User: The target is a DUF3168 domain-containing protein.

Target sequence: MFPYAPKVVRDYLAAQTGIRVSGDVPTNRPNPLITVSSVPIGPELEGVKQRILSKRRLIIQCWNTSEVTAGELAEQVRDLLLQAPYEHIGIRRVNIVGEPAKWNEPVTGSPRFQLTVDVLLRAT

Starting minibinder: SREMRMKRELQRRYPYSPPEFFIYGYEMARRYGERALRAVEKAAKDGEYSPSFARVGREFLEMLS

The two are predicted to dock like this:
């Protein structure tokens, strides 16, 4: 059974940073906050086939009180993800698909940076 | 275009969601329909997808039907 990539990555980032990491933005959003979500890749989106595929695309958002601090968090997260395969967790490889970029929340303008990674999980 | 109007409507309703949710959610609903969406909804209950992604995909499917 494959571990769920969002959970594996959330637990890793929380352990490395001490920052709250979640799948969706919680009510009364804290700062700093990291969110890790997956999106399907490929033409078939059946649950069995998704679990057979070890590669997952993750969308990571880094929220903070200012643009500077959100951007710094995003660069820290980028570096931590690139080191994840060396830290003896269920992650074999990380590829940066989208580099950290400013993506302020459109309604309130709240500072947010986003990056996108593909994660190759260990098959067990 | 109709696709762009649908994406803007859902982005307004889900302002915290990553933009990729609207790209991939739209393609999922358009190309694969109900079967894929049910699989994603089930996987979201297990934690593979955020609940908001599953909801966005469902709303696209309803708009397209």
């Amino acid at each position: 059974m494959f571990p769920y990539a969002p959970k594996v990555v959330r637990d890793y980032l929380a352990a490395q940073t001490g920052i709250r990491v979640s799948g969706d933005v919680p009510t009364n959003r804290p700062n700093p906050l990291i969110t890790v979500s997956s999106v399907p890749i490929g033409p078939e989106l059946e649950g069995v086939k998704q679990r057979i595929l070890s590669k997952r695309r993750l969308i990571i958002q880094c929220w903070n009180t200012s643009e500077v601090t959100a951007g710094e968090l995003a660069e820290q997260v980028r570096d931590l993800l690139l080191q994840a395969p060396y830290e003896h967790i269920g992650i074999r490889r990380v590829n940066i698909v989208g580099e950290p970029a400013k993506w302020n929340e459109p309604v309130t303008g709240s500072p947010r940076f986003q990056l996108t990674v593909d994660v190759l999980l260990r098959a067990t | 275009s109709r696709e762009m109007r649908m994406k803007r409507e859902l982005q307004r309703r889900y302002p915290y969601s990553p933009p990729e949710f609207f790209i991939y959610g739209y393609e999922m609903a358009r190309r694969y329909g109900e079967r894929a969406l049910r699989a994603v909804e089930k996987a979201a209950k297990d934690g593979e997808y955020s609940p908001s992604f599953a909801r966005v995909g469902r709303e696209f499917l309803e708009m397209l039907s």

All structures and binding outcomes here come from computation, not measurement.

Binder R35, in helix 3, only grazes target E46. How does R35→K fare against the starting design?

Model: It is predicted to fare about equally. Lysine keeps the positive charge but makes no lasting target contact, so this position probably contributes little. The starting design remains the current lead.

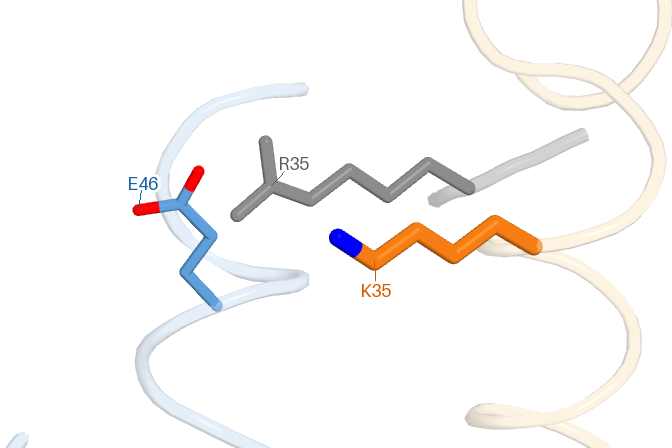
R35→K near target E46, with the old side chain gray, the new one orange and target residues blue. Each close-up shows one of several predicted models, with close polar atoms joined by dashes; the description keeps to bonds found in a majority of the models.

User: Binder A39, in helix 3, has no regular target contact. Loop residue E48 touches target Y4, makes a backbone hydrogen bond to S38 and forms a salt bridge with R56. True or false: A39→R with E48→D strengthens binding.

Model: True, predicted binding improves, and this mutant becomes the current lead. R39 reaches target G47, while the shorter D48 keeps glutamate's contacts. Either substitution could be responsible.

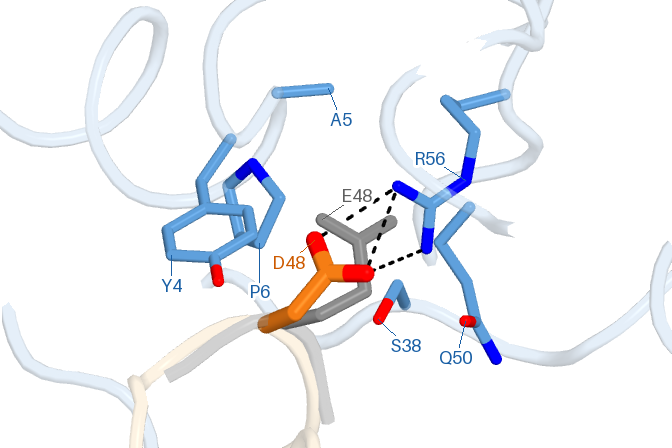
E48→D beside target Y4, S38 and R56.

User: Binder loop residue Y49 rests against target S38, V39, P40 and Q50, hydrogen-bonding to E44 and Q50. What would you expect from Y49→W?

Model: Much weaker predicted binding, with no reliable placement of the binder. Tryptophan is bulkier and lacks the hydroxyl, so it probably cannot reproduce tyrosine's fit.

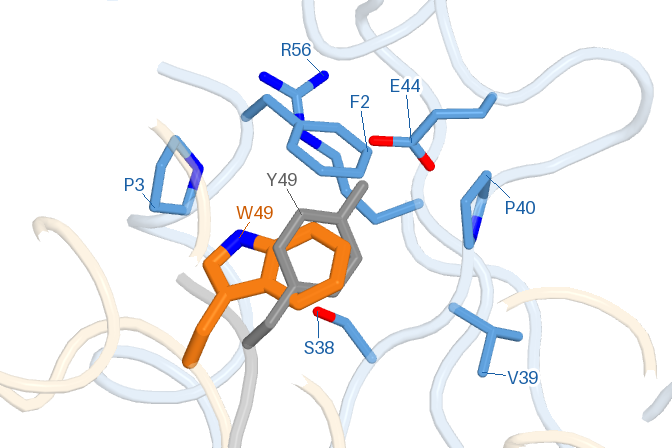
Y49→W near target S38, V39, P40 and E44.

User: Binder Y16, in a loop, contacts target V25, W63 and E105, with a backbone hydrogen bond to R112. How does Y16→D alter the interaction?

Model: The modelled interaction is enhanced, making this the current lead. D16 retains V25, W63 and the R112 bond, despite sitting near the like charge of E105. Elsewhere, binder R39 gains a hydrogen bond to target L45's backbone, and Y49 loses target Q50. A smaller residue may suit this loop, though the contacts give no clear explanation.

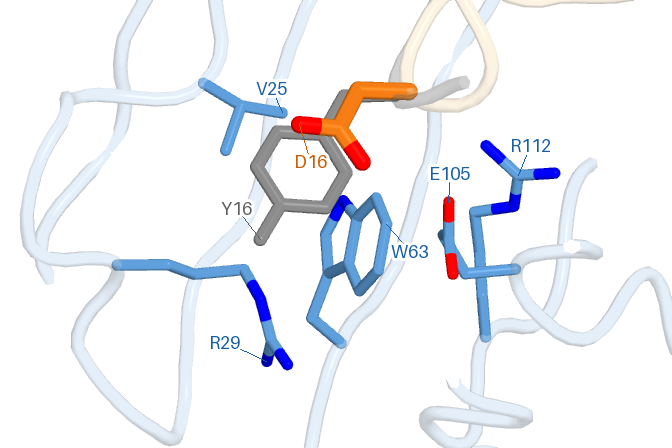
Y16→D among target V25, W63, E105 and R112.

User: Binder F21, in helix 2, lies on target strand residues S37 and V39. How does F21→M compare with the current lead?

Model: It fares far worse in the prediction, which finds no convincing complex. Methionine is also hydrophobic, but this surface seems to need the flat, rigid ring.

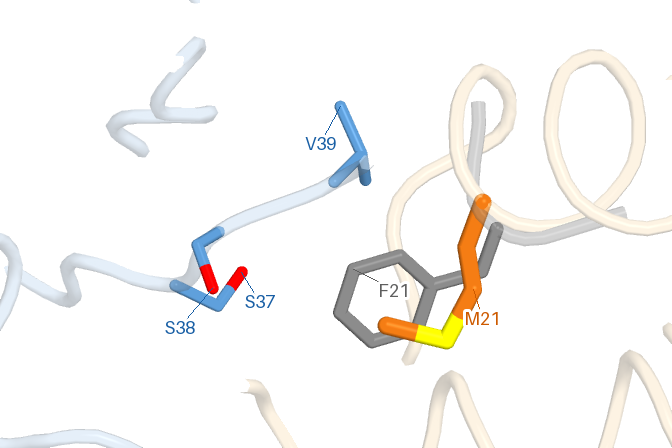
F21→M beside target S37, S38 and V39.

User: Binder D16 touches target V25 and W63, bonds to R112 through the backbone and sits near E105. True or false: D16→S strengthens binding.

Model: False; predicted binding is essentially unchanged, so D16 stays. Serine keeps those contacts without the like-charge pairing, suggesting that any repulsion from E105 costs little.

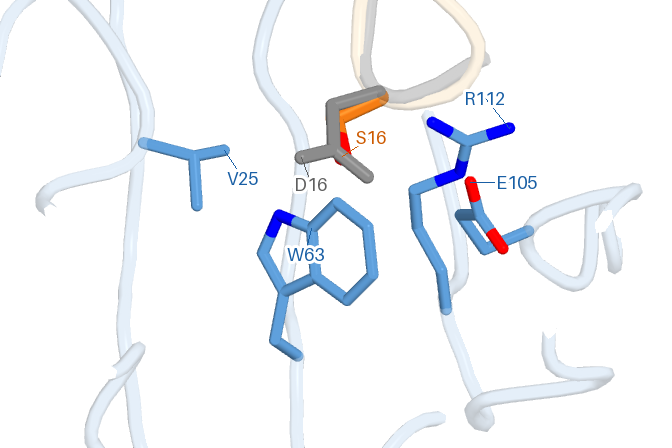
D16→S among target V25, W63, E105 and R112.

User: Binder D48 touches target Y4, has backbone hydrogen bonds to S38 and R56, and forms a salt bridge with R56. What should D48→N do to binding?

Model: Probably weaken it. N48 keeps only the Y4 contact, and binder D46 loses its hold on Y4. Since asparagine is similar in size, the missing negative charge is the likely cause.

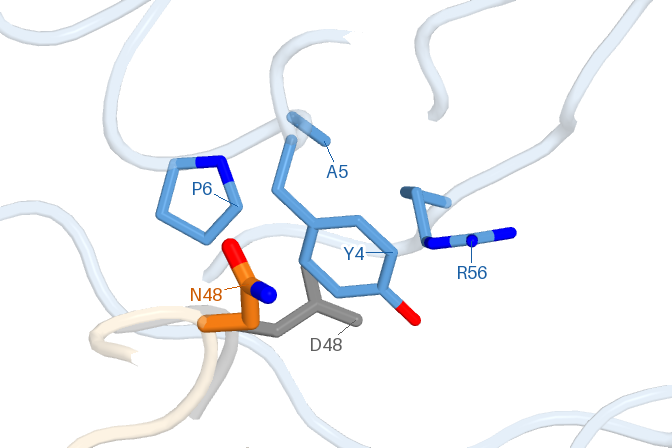
D48→N near target Y4 and R56.

User: Binder D16 contacts target V25, W63 and R112. In helix 2, F21 covers target S37 and V39, while Y32 touches L45 and hydrogen-bonds to E46. How do D16→E, F21→Y and Y32→E together alter the interaction?

Model: The computed interaction is greatly diminished. E16 keeps those contacts and Y21 adds a hydrogen bond to target S37, but E32 detaches, and binder M28 and R39 lose target L45 and G47, respectively. An acid near target E44 and E46 may be unfavorable, but no single substitution can be blamed.

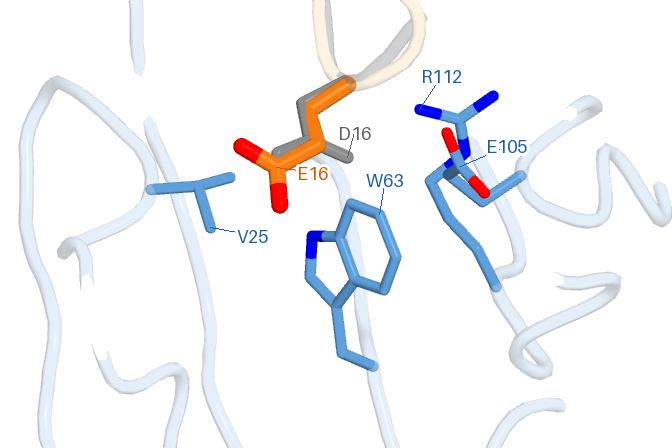
D16→E among target V25, W63, E105 and R112.

User: Binder Y49 lies along target S38, V39 and P40 and hydrogen-bonds to E44. How does Y49→F fare?

Model: Far worse, by prediction. The ring keeps its packing, but the E44 bond disappears, along with binder contacts to target G47 and, through D46, to Y4. Only the hydroxyl is removed, so it probably anchors this region.

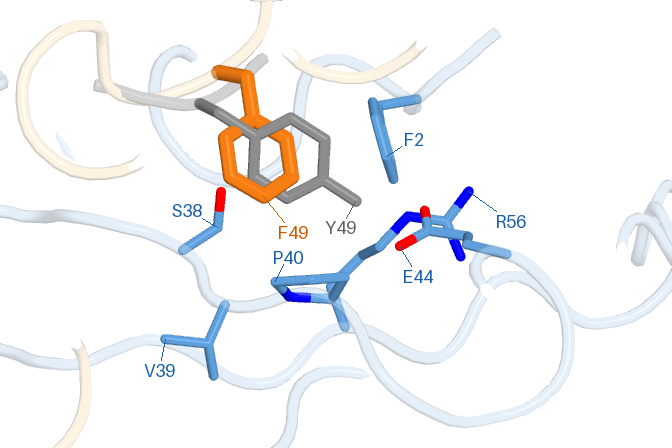
Y49→F beside target S38, V39, P40 and E44.

User: Binder Y24, in helix 2, leans on target V39 and hydrogen-bonds to R57. True or false: Y24→E strengthens binding.

Model: False; predicted binding gets weaker. Glutamate still touches V39 but makes no bond to R57, despite its opposite charge. It may lack tyrosine's reach.

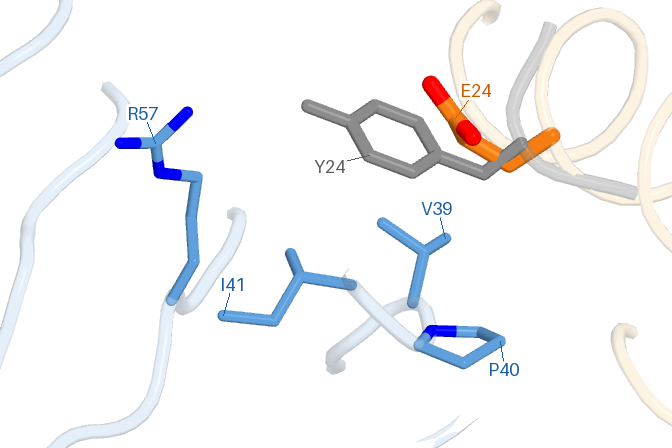
Y24→E near target V39 and R57.

User: Binder R39 touches target G47 and hydrogen-bonds to the L45 backbone. What would you expect R39→Q to do?

Model: Probably nothing to binding strength. Glutamine gives up both contacts and just brushes target E44, so they appear dispensable. The current lead keeps R39.

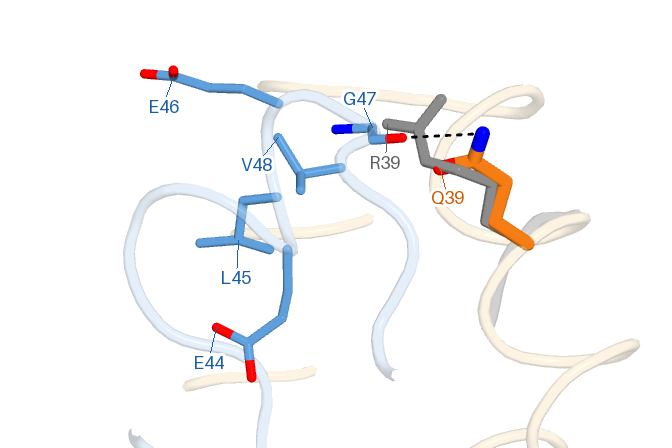
R39→Q beside target E44, L45 and G47.

User: Binder Y24 engages target V39 and R57, while Y49 engages S38, V39, P40 and E44. How do Y24→Q and Y49→E alter the interaction?

Model: It is predicted to be sharply diminished, with no dependable binding pose. Both rings and their hydroxyls are gone, which fits the earlier losses at each position, though their shares cannot be separated.

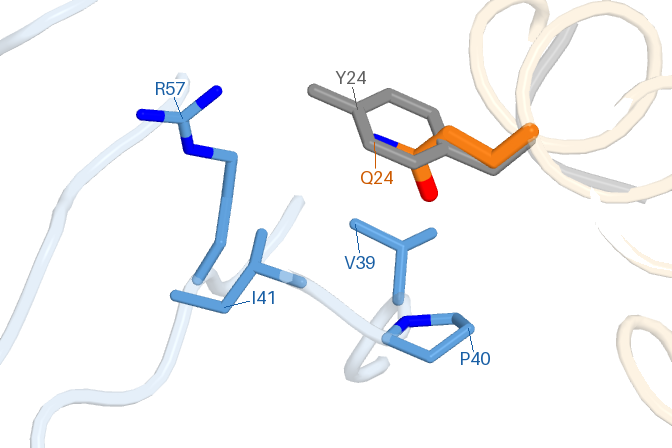
Y24→Q near target V39 and R57, with the mutant laid onto the earlier design's pose.

User: Binder loop residue P15 sits against target P106 and V107. How does P15→Q compare?

Model: It is predicted to fare far worse, and its position on the target becomes uncertain. Proline probably both stiffens the binder loop and matches this nonpolar patch, unlike flexible, polar glutamine.

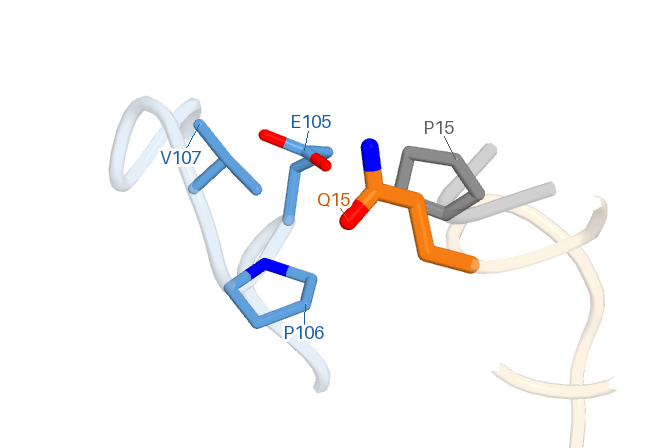
P15→Q beside target E105, P106 and V107.

User: Binder D48 contacts target Y4, S38 and R56 through packing, backbone bonds and a salt bridge. True or false: D48→P strengthens binding.

Model: False; predicted binding gets much weaker, and no credible complex emerges. Proline removes the charge and the backbone NH, and may also distort the loop carrying binder Y49.

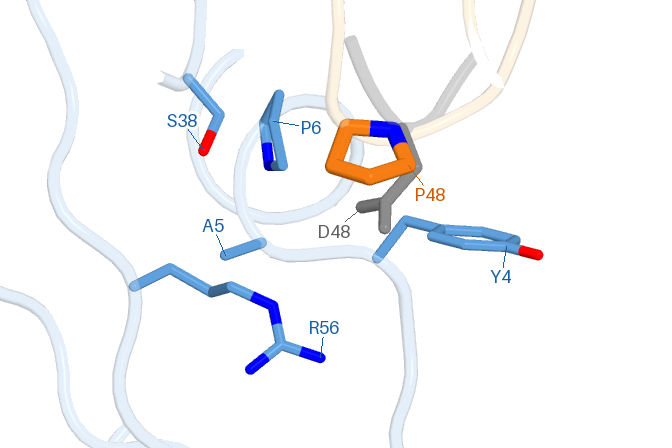
D48→P near target Y4, S38 and R56.

User: Binder Y32 touches target L45 and hydrogen-bonds to E46. What do you expect from Y32→F?

Model: Probably no change in binding, so Y32 stays. Phenylalanine keeps the L45 contact without the E46 bond, suggesting that this hydroxyl matters little.

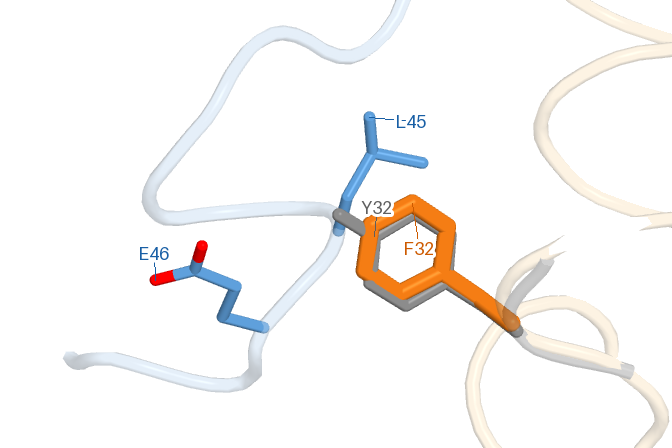
Y32→F beside target L45 and E46.

User: Binder D16 sits against target V25 and W63, near E105, with its backbone bond to R112. How does D16→T alter the interaction?

Model: The predicted interaction is enhanced, giving a new current lead. T16 keeps the packing and the R112 bond, and adds a backbone hydrogen bond to target Q61. Serine also removed the charge without benefit, so threonine's branched shape may be what helps, by steadying the loop.

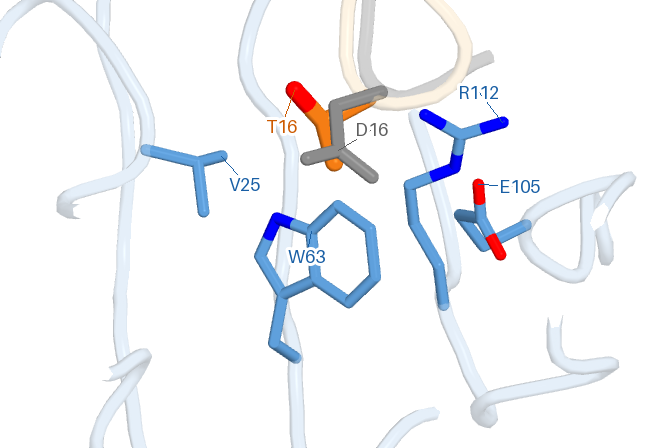
D16→T among target V25, W63, E105 and R112.

User: In binder helix 3, V40 makes no consistent target contact and D46 touches target Y4. How does V40→Y with D46→G fare?

Model: Far worse in the model. Y40 reaches target P40, but G46 contacts nothing. Binder D48 loses its R56 salt bridge and Y49 slips off target V39. Added bulk or a glycine-loosened helix could be disturbing that loop.

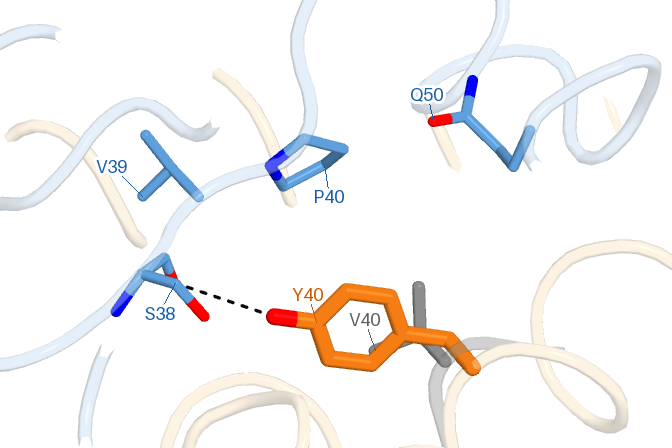
V40→Y near target S38, V39, P40 and Q50.

User: Binder Y24 touches target V39 and bonds to R57, while R39 touches G47. True or false: Y24→V with R39→Q strengthens binding.

Model: False; computed binding gets weaker. V24 contacts target V39 and P40 but loses R57, and Q39 touches G47 and V48. R39→Q alone made no real difference in the previous lead, so losing tyrosine is the likelier cause.

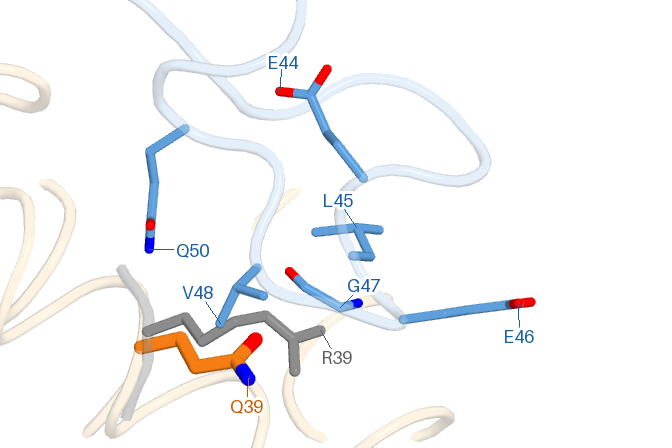
R39→Q near target G47 and V48.

User: Binder loop residue S17 skims target Q61 and R112. E20, in helix 2, touches target I59 and hydrogen-bonds to Q114, and A36, in helix 3, grazes L45. What should S17→D, E20→K and A36→T do together?

Model: Probably strengthen binding, so all three are carried forward. D17 makes a backbone hydrogen bond to target R112, K20 lies against I59 and Q114 with a backbone bond to Q114, and T36 settles onto L45. Binder P15 and P19 also gain R112 contacts, although T16's bond to R112 and D48's salt bridge are lost. Closer packing may explain the gain, but no substitution is isolated.

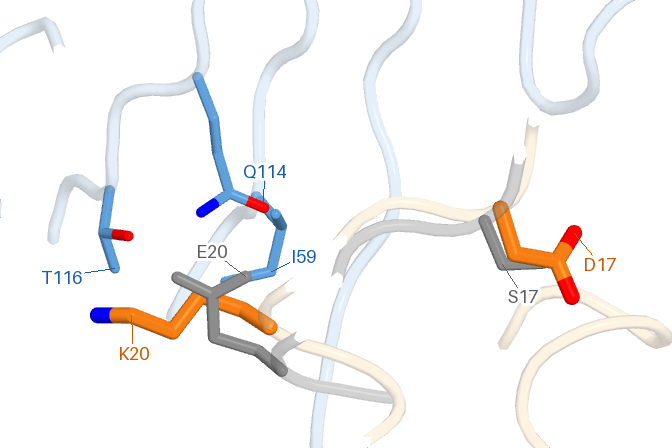
E20→K and S17→D near target I59, Q114 and T116.

User: Which design is best overall, and what does this target want?

Model: That latest mutant, predicted to bind far better than the start. It carries Y16→T, S17→D, E20→K, A36→T, A39→R and E48→D.

Final sequence: SREMRMKRELQRRYPTDPPKFFIYGYEMARRYGERTLRRVEKAAKDGDYSPSFARVGREFLEMLS

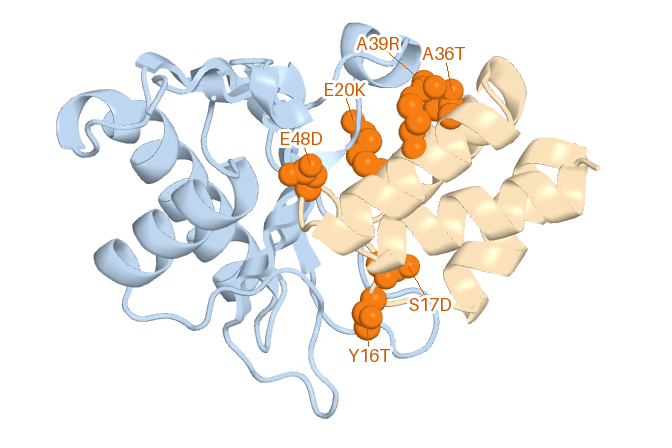
The whole final complex, with the target pale blue, the binder pale orange and side chains that differ from the start as orange spheres.

The predictions favor three binder aromatics around target V39: phenylalanine at 21, tyrosine at 24 bonding to R57, and tyrosine at 49 with its hydroxyl reaching E44. They favor proline at binder 15 against target P106 and V107, and a small residue at 16, with threonine the best tried, against V25 and W63. Neighboring binder residues 17 to 20 engage target I59, R112 and Q114. At binder 48, aspartate is preferred, although its salt bridge does not persist in the final model.

Binder positions 32, 35 and 39 tolerate phenylalanine, lysine and glutamine, respectively. The predictions argue against replacing the three aromatics or P15, putting asparagine or proline at 48, and combining tyrosine at 40 with glycine at 46.